Residue replacements in an antibody Fv against ComFB

The target is competence protein ComFB from Bacillus subtilis: MLVNSKEIVMKELLDRYMDQLHMACTCQVCQNDVLALSLNKVSPSYVTDFKKIAYTKAELVDKQKNTAMLVILAESAAVVSESPSDLCQTKQEEAFIN

The starting Fv has these heavy and light variable domains: VH: QVQLQESGPGLVKPSETLSLTCTVSGFSVSDRALHWVRQAPGKGLEWLGVIYKKGNTHYNTPFTSRLTISVDTSKNQFSLKLSSVTAADTAVYYCARSGRIVLDHWGQGTLVTVSS VL: EIVLTQSPDFQSVTPKEKVTITCRASQSVHTNLHWYQQKPDQSPKLLIKHASTLESGIPSRFSGSGSGTDFTLTINSLEAEDAATYYCQQSNTRPWTFGQGTKLEIK

Backbone model:
């Protein structure tokens, strides 16, 4: 296997703290867009053994690393909320027209 | 006063097409996402699909080959067509609208029975 | 597809008691979970939106809580008119799905 363990960590942080990010739409499309923007702003952490994912998850205990990732998530949530994808369920429902 | 009202035949023969219309008032069909939900007698609710303001649709997986949802803006109506029906399609059919990804207004429902 | 499992399926309750109904999602739906009440021979009626927000016109004895996979609908002092079937529904991901329902009856 080859996986970027930051994807798992960032998704866990998003799931845990999403209520505090004040997203304009919380549908899965908007969640994925927040994750993509956030992952592009962090150093990847590739592993080939899934036991090593646990070491990356231990970073969630470190307050400075946790806070840094939460700031990135909050910044990404603001960007996505301001300009949601055309695939966003709320954007498809409402008169969201320029 | 937002209102939705289903109409159509109450009896449909097997293998034929079930066709229902939802007439709406208090809003335009072109301004909201519009859904169909059904409930077999004594059973739970089943989401069938949605049509969005731009005319694009999403259907629940079992219905992708049989279901068509469409809009008639001139009559302020949207409709459901379900082809090749069987007894398993006997249900109360509801139209509903959504806002902020919540089904906030529902029609009263219409029973459709599939029987010979 | 996200499966919603409600508990209990059925409950017979005494007026003025506190009633708790749970909904568990097979994967996280965050706060994109909503509760509906359906009385016999009526259409569903929205009670709680986005896990915890009470819909306008719904009595304050109803409340909702939870996020992620575990959600609760609470009726703090049951009234006779609350005899109905209650459904949770998620809109996090299409297809939208409903729980199987919880039927409340009055003793």
């Amino acid at each position: 296997m080859l996986v970027n363990s930051k994807e798992i960590v960032m998704k866990e942080l998003l799931d845990r703290y999403m209520d505090q990010l004040h997203m304009a739409c919380t549908c899965q499309v908007c969640q994925n867009d927040v994750l993509a923007l956030s992952l592009n702003k962090v150093s990847p952490s590739y592993v080939t053994d899934f036991k090593k994912i646990a070491y990356t998850k231990a970073e969630l205990v470190d307050k400075q690393k946790n806070t840094a990732m939460l700031v990135i998530l909050a910044e990404s949530a603001a960007v996505v909320s301001e300009s949601p994808s055309d695939l966003c369920q709320t954007k498809q429902e409402e008169a969201f027209i320029n | 006063q937002v209102q939705l009202q289903e109409s159509g035949p109450g009896l449909v023969k097997p293998s034929e097409t079930l066709s229902l219309t939802c007439t709406v008032s208090g809003f335009s069909v072109s301004d909201r996402a519009l859904h169909w939900v059904r409930q077999a007698p004594g059973k739970g609710l089943e989401w069938l699909g949605v049509i969005y303001k731009k005319g694009n649709t999403h259907y629940n997986t079992p219905f992708t080959s049989r279901l068509t949802i469409s809009v008639d803006t001139s009559k302020n109506q949207f409709s459901l067509k379900l082809s090749s029906v069987t007894a398993a399609d006997t249900a109360v059919y509801y139209c509903a609208r959504s806002g902020r990804i919540v089904l906030d207004h529902w029609g009263q429902g219409t029973l459709v029975t599939v029987s010979s | 597809e996200i499966v919603l499992t409600q508990s209990p399926d059925f409950q017979s309750v005494t007026p003025k008691e506190k009633v708790t109904i749970t909904c568990r999602a097979s994967q996280s739906v965050h706060t994109n979970l909503h509760w509906y009440q359906q009385k016999p021979d009526q259409s569903p009626k929205l009670l709680i939106k986005h896990a915890s927000t009470l819909e306008s016109g719904i009595p304050s004895r109803f409340s909702g809580s939870g996020s992620g996979t575990d959600f609760t609908l609470t009726i703090n002092s049951l009234e006779a008119e609350d005899a109905a079937t209650y459904y949770c529904q998620q809109s996090n991901t299409r297809p939208w799905t409903f729980g199987q329902g919880t039927k409340l009856e009055i003793k």

The site on ComFB spans helical residues Asp15, Met18, Asp19, Gln28 and Gln31, the loop from Ala24 to Cys27, and a stretch from Gln89 to Phe96 where a helix runs into a loop. Numbering is sequential along each chain. Residues marked heavy or light belong to the binder, and all others to the target.

All structures and binding effects here are computed, not measured. Each trial alters the incumbent, the best design so far. The starting design has no reliable placement on ComFB, so its contacts are unknown.

1. Would heavy Y52H and light T31H+W96Q, in CDR-H2, CDR-L1 and CDR-L3, be worth keeping? Prediction: No, binding declines, and the starting design stays. The variant has no dependable pose either. Shrinking two aromatic side chains may remove useful surface, but no contacts are available to support that idea.

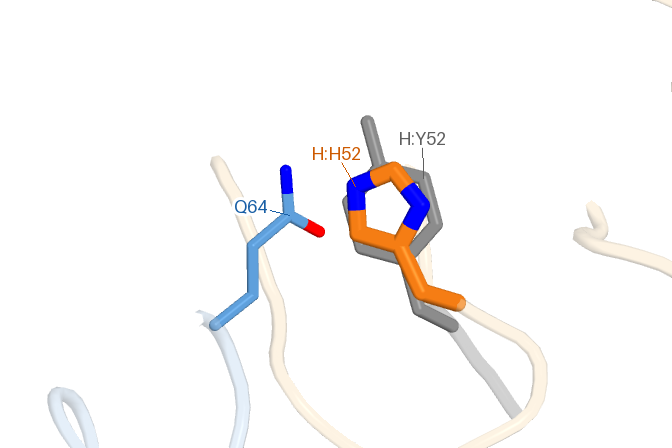
Heavy Y52H is shown near target Gln64, with the old binder laid onto the new pose, the old side chain gray, the new one orange and target residues blue. The close-ups each come from a single predicted structure, whose polar contacts are dashed; a bond that most other predictions lack is treated as absent in the text.

2. In which direction does heavy V102E, in CDR-H3, push binding? Prediction: Downward, so valine stays. Placement remains uncertain. Glutamate puts a charge where a small hydrophobic group was, which could be costly if the position is partly buried.

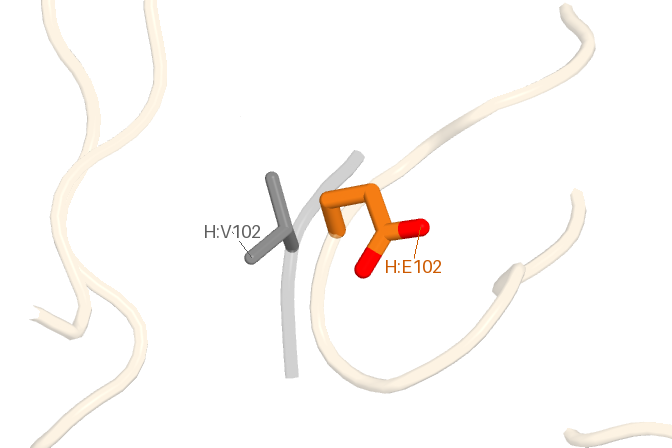
Heavy V102E is shown with no target residue close enough to draw.

3. How would binding shift with heavy S30N in CDR-H1 and light S28K in CDR-L1? Prediction: It would probably not shift, and the incumbent stands. Adding an amide and a positive charge leaves the binder's position unresolved.

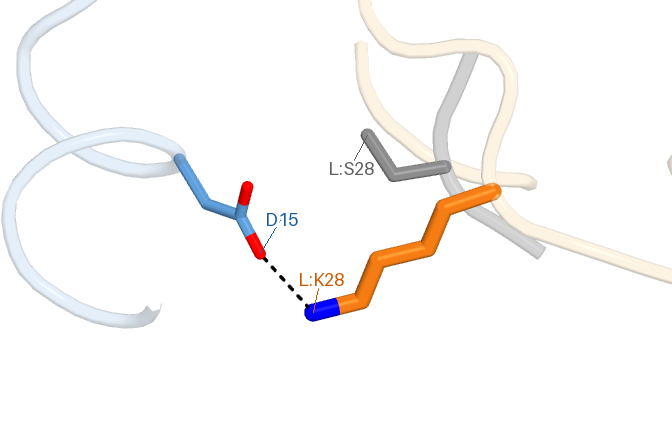
Light S28K is shown with target Asp15.

4. Would light N32T, in CDR-L1, be worth adopting? Prediction: Not especially; binding barely changes, and asparagine stays. With neither version placed convincingly, the tie says little about which side chain a formed interface would prefer.

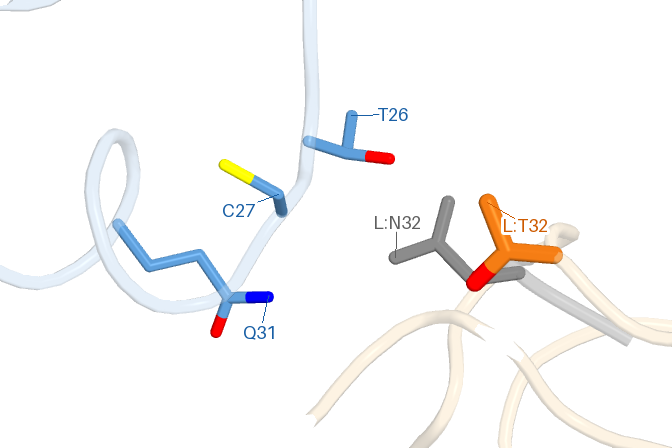
Light N32T is shown with target Thr26, Cys27 and Gln31.

5. Which way do heavy K53M+S98K and light T93R, in CDR-H2, CDR-H3 and CDR-L3, move binding? Prediction: Downward, and all are dropped. There is still no trustworthy pose, so the loss cannot be traced to a particular replacement or contact.

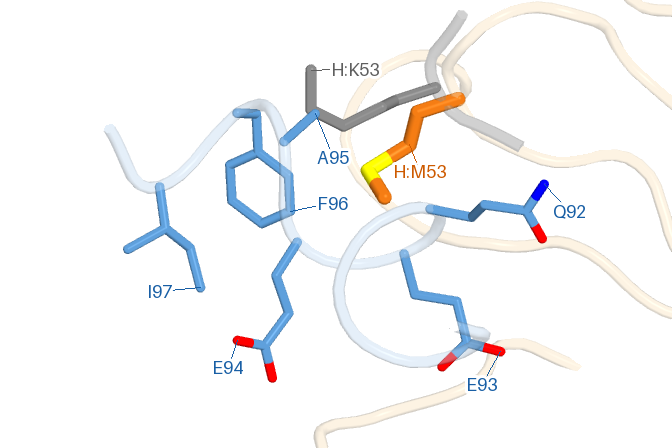
Heavy K53M is shown with target residues Gln92 through Ile97.

6. How would binding respond to light H30S, in CDR-L1? Prediction: It would probably strengthen, and this variant becomes the incumbent. A credible pose emerges, with light Ser30 just brushing Asp15, Met18 and Gln31. Such faint contacts do not explain the gain, and any advantage of the smaller side chain may depend on the surrounding sequence.

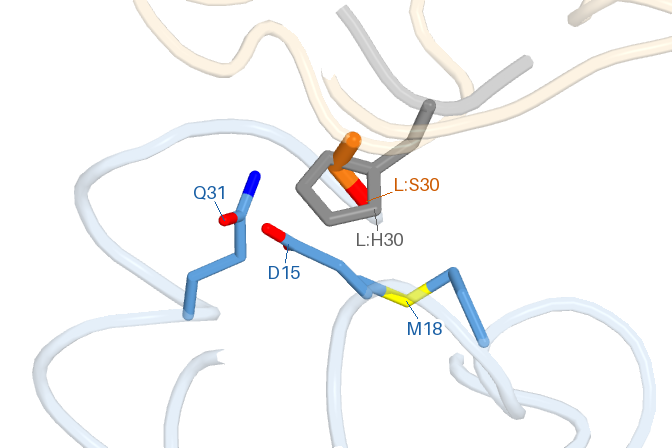
Light H30S is shown with target Asp15, Met18 and Gln31.

7. Heavy Lys53 rests against Glu94, and light Ser28 hydrogen-bonds to Asp15. Heavy Ile101, in CDR-H3, lies against Cys27 and Gln89 while its backbone bonds to Glu93. Would heavy K53T+I101M and light S28K be worth keeping? Prediction: Yes, binding improves, and all carry forward. Heavy Thr53 stays against Glu94 and adds hydrogen bonding to the Gln92 backbone. Heavy Met101 retains isoleucine's contacts, while light Lys28 only grazes Asp15. Heavy Asp31 and heavy Ala33 gain backbone bonds with Ala95 and Glu93, although CDR-L3 loses bonds to Gln28 and Gln89. The shorter threonine may let the main chains approach, but its contribution is not isolated.

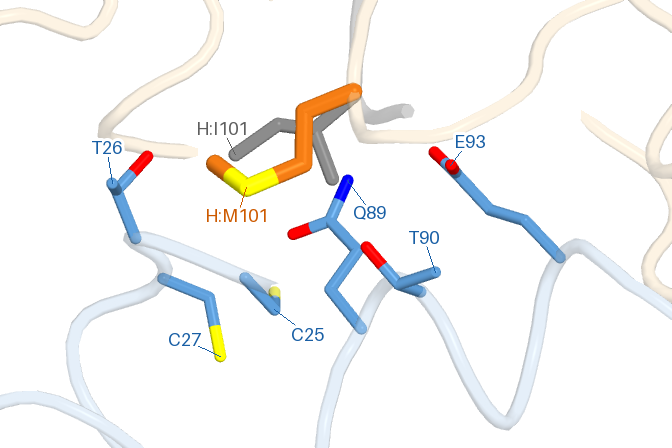
Heavy I101M is shown with target Cys25, Cys27, Gln89 and Glu93.

8. Heavy Gly99, in CDR-H3, skims Glu93 and Glu94. Light Ser30 now touches Met18 and hydrogen-bonds to Gln31, while light Thr31 brushes Met18, Asp19 and Thr26. In which direction do heavy G99Y and light S30H+T31K push binding? Prediction: Upward, giving a new incumbent. The restored light His30 keeps serine's contacts and adds Asp15, light Lys31 settles against Asp19, and heavy Tyr99 scarcely reaches Glu93. Heavy Met101 gains Cys25 and heavy Thr53 bonds to the Glu94 backbone, though the recent CDR-H1 backbone bonds disappear. Fuller coverage of the acidic helix by histidine and lysine plausibly helps.

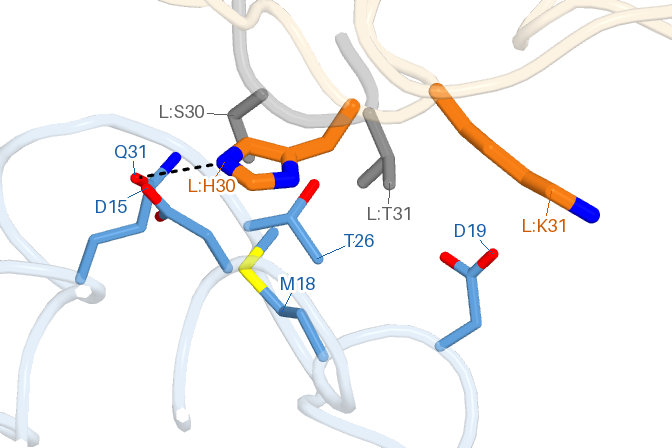
Light S30H+T31K is shown with target Asp15, Met18, Asp19, Thr26 and Gln31.

9. Heavy Lys54, in CDR-H2, leans on Phe96. Light Asn32 hydrogen-bonds to the side chain and backbone of Thr26, and light Thr93 bonds to Gln28. How would binding shift with heavy K54I and light N32S+T93Q? Prediction: It would likely weaken sharply, so the incumbent stays. Heavy Ile54 spreads across Ala95, Phe96 and Ile97, but neither light-chain replacement keeps its predecessor's hydrogen bonding. Heavy Thr53 also trades its bonds to Gln92 and Glu94 for bonding to Ala95. The added hydrophobic contact apparently cannot offset the disrupted polar network.

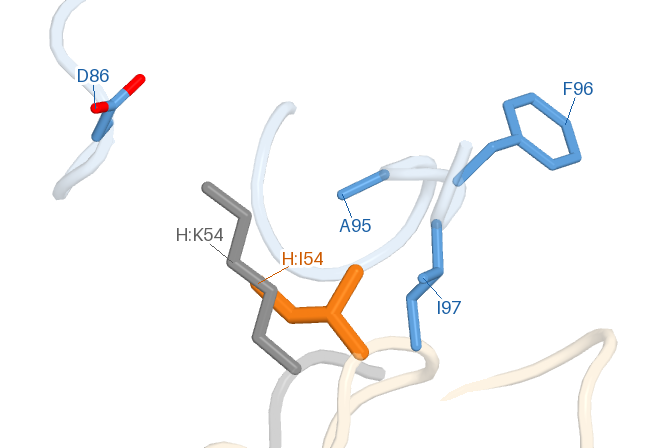
Heavy K54I is shown with target Asp86, Ala95, Phe96 and Ile97.

10. Heavy Lys54 touches Phe96, heavy Met101 nestles against Cys25, Cys27 and Gln89, and light Lys28 now lies against Asp15. Would heavy K54H+M101N and light K28H be worth adopting? Prediction: No, binding declines steeply, and none is kept. The histidines retain the lysines' partners and bond to the backbones of Glu94 and Asp15. Heavy Asn101 bonds to Thr90 but gives up methionine's packing, and light His30 loses its Gln31 bond. A short amide probably covers the cysteines poorly, although the other replacements may share the blame.

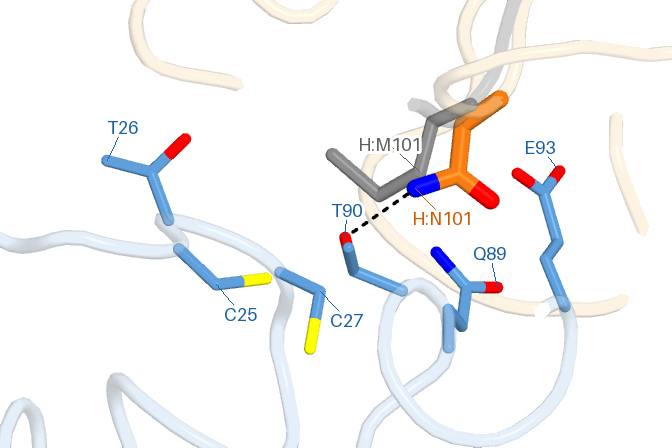
Heavy M101N is shown with target Cys25, Cys27, Gln89, Thr90 and Glu93.

11. Heavy Ser98 hydrogen-bonds to Glu93, and light Lys28 touches Asp15. Light Asn92, in CDR-L3, bonds to Gln28, Gln31 and, through its backbone, Gln89. Which way do heavy S98Y and light K28S+N92T move binding? Prediction: Far downward, leaving the incumbent in place. The binder can no longer be positioned reliably. Tyrosine may crowd a space suited to serine, and threonine may lack the amide's reach, but these effects cannot be separated.

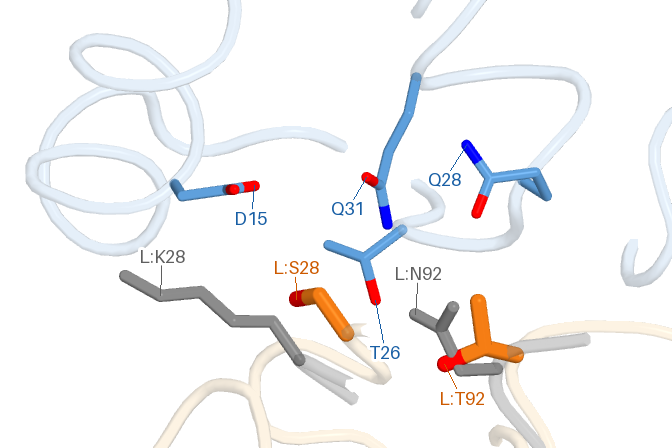
Light N92T+K28S is shown with target Asp15, Thr26, Gln28 and Gln31.

12. Heavy Tyr52 lies across Gln92 and Glu93, heavy Lys54 meets Phe96, and light Asn32 bonds to Thr26. How would binding respond to heavy Y52T+K54T and light N32H? Prediction: It would likely weaken greatly, and the set is discarded. No credible pose remains. Threonine offers less surface than an aromatic ring or a long lysine, and histidine may not reproduce asparagine's bonding geometry; any of these could contribute.

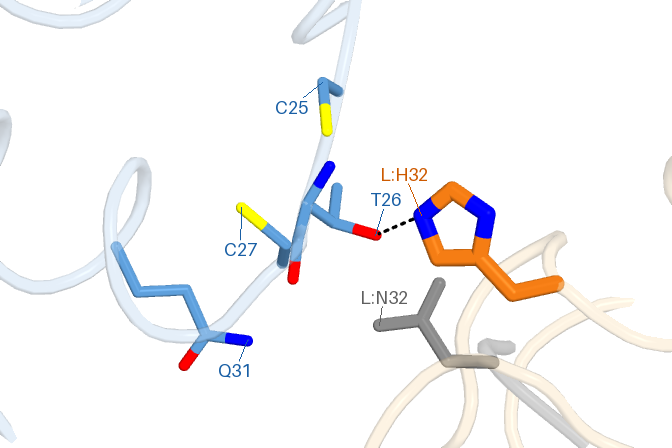
Light N32H is shown with target Cys25, Thr26, Cys27 and Gln31.

13. Light Lys31 sits against Asp19. Would light K31H be worth keeping? Prediction: Not especially; binding barely changes, and lysine stays. Light His31 hydrogen-bonds to Asp19, suggesting that either side chain can complement this carboxylate about equally well.

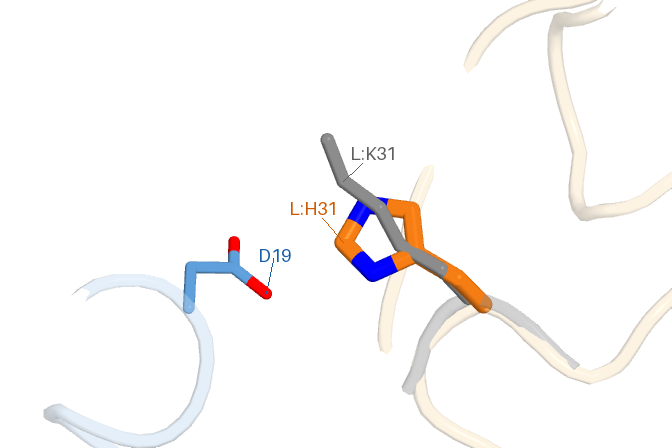
Light K31H is shown with target Asp19.

14. Heavy Tyr99 grazes Glu93, while heavy Met101 covers Cys25, Cys27 and Gln89. In which direction does heavy Y99N+M101N push binding? Prediction: Downward, so the incumbent holds. Heavy Asn99 is as peripheral as the tyrosine. Heavy Asn101 keeps the backbone bond to Glu93 but again exchanges packing for a bond to Thr90. Together with trial 10, this suggests that nonpolar coverage matters here, though neither trial changes methionine alone.

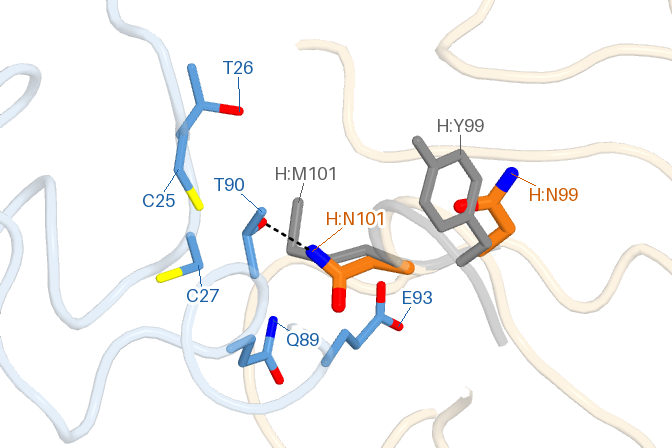
Heavy M101N+Y99N is shown with target Cys25, Cys27, Gln89, Thr90 and Glu93.

15. Heavy Thr53 bonds to the backbones of Gln92 and Glu94 and touches Ala95. Heavy Tyr99 skims Glu93, and light Lys28 meets Asp15. How would binding shift with heavy T53R+Y99G and light K28S? Prediction: It would likely weaken, and none carries forward. Heavy Arg53 bonds to the backbones of Lys91, Gln92 and Glu94, while heavy Gly99 remains marginal and light Ser28 has no steady partner. Heavy Met101 loses Cys25, and CDR-L3 loses backbone bonds to Gln28 and Gln89. Gains on one side of the interface seem to come at the other's expense.

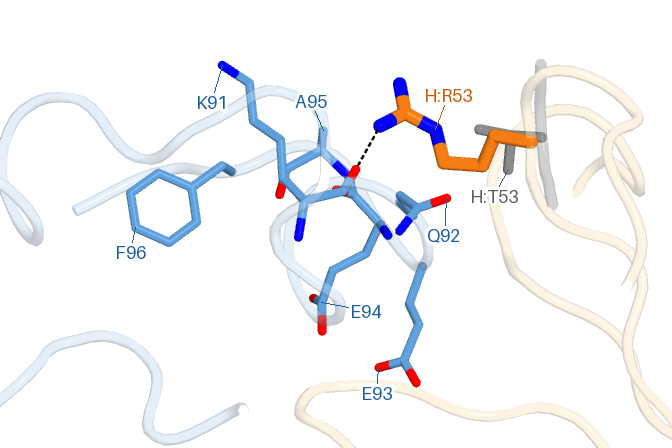
Heavy T53R is shown with target residues Lys91 through Phe96.

16. Heavy Thr53 engages Gln92, Glu94 and Ala95, with heavy Lys54 against Phe96. Would heavy T53N+K54N be worth adopting? Prediction: No, binding declines, and the incumbent remains. Heavy Asn53 keeps only the bond to the Glu94 backbone, heavy Asn54 scarcely reaches Gln92, and heavy Tyr52 loses Glu93. The amides probably lack the nonpolar surface supplied by threonine's methyl group and lysine's hydrocarbon stem.

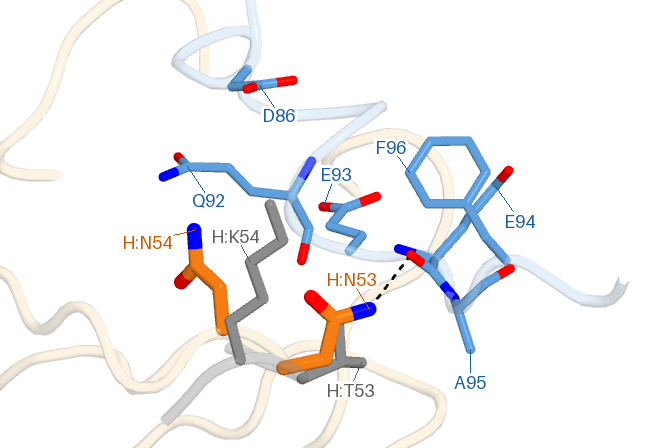
Heavy T53N+K54N is shown with target Asp86 and Gln92 through Phe96.

17. Heavy Asn56, in CDR-H2, lightly touches Gln92. Which way does heavy N56T move binding? Prediction: Nowhere much, so asparagine stays. Heavy Thr56 makes the same faint contact. Light Lys28 and light Lys31 form salt bridges with Asp15 and Asp19 in this model, but those distant changes bring no evident benefit.

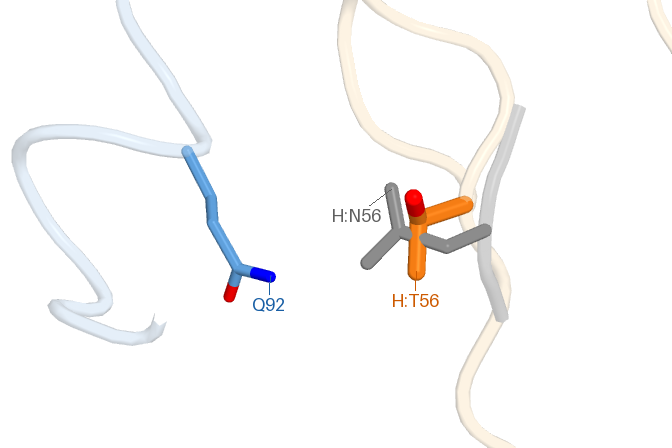
Heavy N56T is shown with target Gln92.

18. In CDR-L3, light Thr93 hydrogen-bonds to Gln28, while light Arg94 lies against Gln89 and bonds to Gln92. How would binding respond to light T93S+R94L? Prediction: It would probably strengthen, and both are kept. Light Ser93 only brushes Gln28 and Gln89, and light Leu94 grazes Gln89. Meanwhile Gln92 gains a hydrogen bond from heavy Asn56 and backbone pairing with heavy Thr53. Removing arginine may free Gln92 to engage CDR-H2; the new side chains' own contacts do not explain the gain.

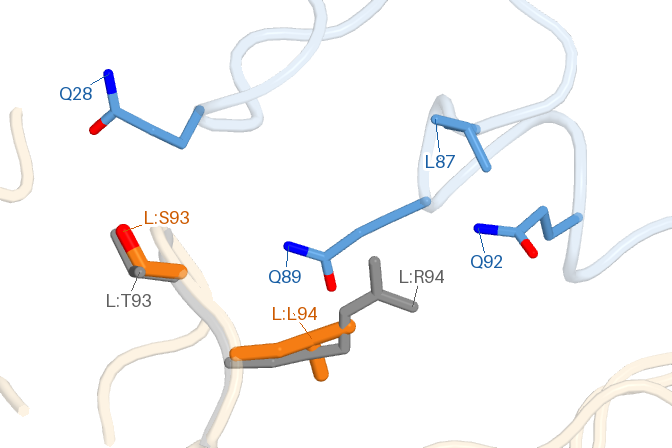
Light R94L+T93S is shown with target Gln28, Leu87, Gln89 and Gln92.

The best design overall comes from trial 18: VH: QVQLQESGPGLVKPSETLSLTCTVSGFSVSDRALHWVRQAPGKGLEWLGVIYTKGNTHYNTPFTSRLTISVDTSKNQFSLKLSSVTAADTAVYYCARSYRMVLDHWGQGTLVTVSS VL: EIVLTQSPDFQSVTPKEKVTITCRASQKVHKNLHWYQQKPDQSPKLLIKHASTLESGIPSRFSGSGSGTDFTLTINSLEAEDAATYYCQQSNSLPWTFGQGTKLEIK

It carries heavy K53T+G99Y+I101M and light S28K+T31K+T93S+R94L, with light His30 back as it began. It is predicted to bind far better than the starting design, with moderate confidence in the modelled interface.

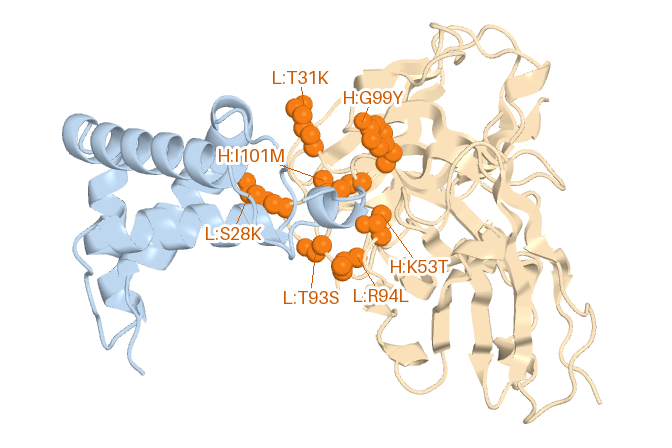
The whole final complex shows the target in pale blue and the binder in pale orange, with side chains that differ from the start as orange spheres.

On the heavy chain, the predictions favor close tracking of ComFB from Gln92 to Phe96. Aromatic heavy Tyr52 covers Gln92 and Glu93, compact heavy Thr53 bonds to the target backbone, and long heavy Lys54 reaches Phe96. Small, polar heavy Ser98 bonds to Glu93, aided by the backbones of heavy Ala33, heavy Arg100 and heavy Met101. That methionine also provides nonpolar cover for Cys25 and Cys27.

On the light chain, they favor lysine or histidine facing Asp15 and Asp19, as with light Lys28, light His30 and light Lys31. The amides of light Asn32 and light Asn92 suit Thr26, Gln28 and Gln31, while light Trp96 and the backbone of light Ser91 bond to Gln89.

The predictions discourage shrinking heavy Tyr52, enlarging heavy Ser98, putting asparagine at heavy positions 53, 54 or 101, and replacing those light-chain amides once the interface has formed. These cautions are inferred from combined replacements. Favor changes that preserve contact on both sides of the site, since extra local contacts often accompany weaker predicted binding when established ones are lost.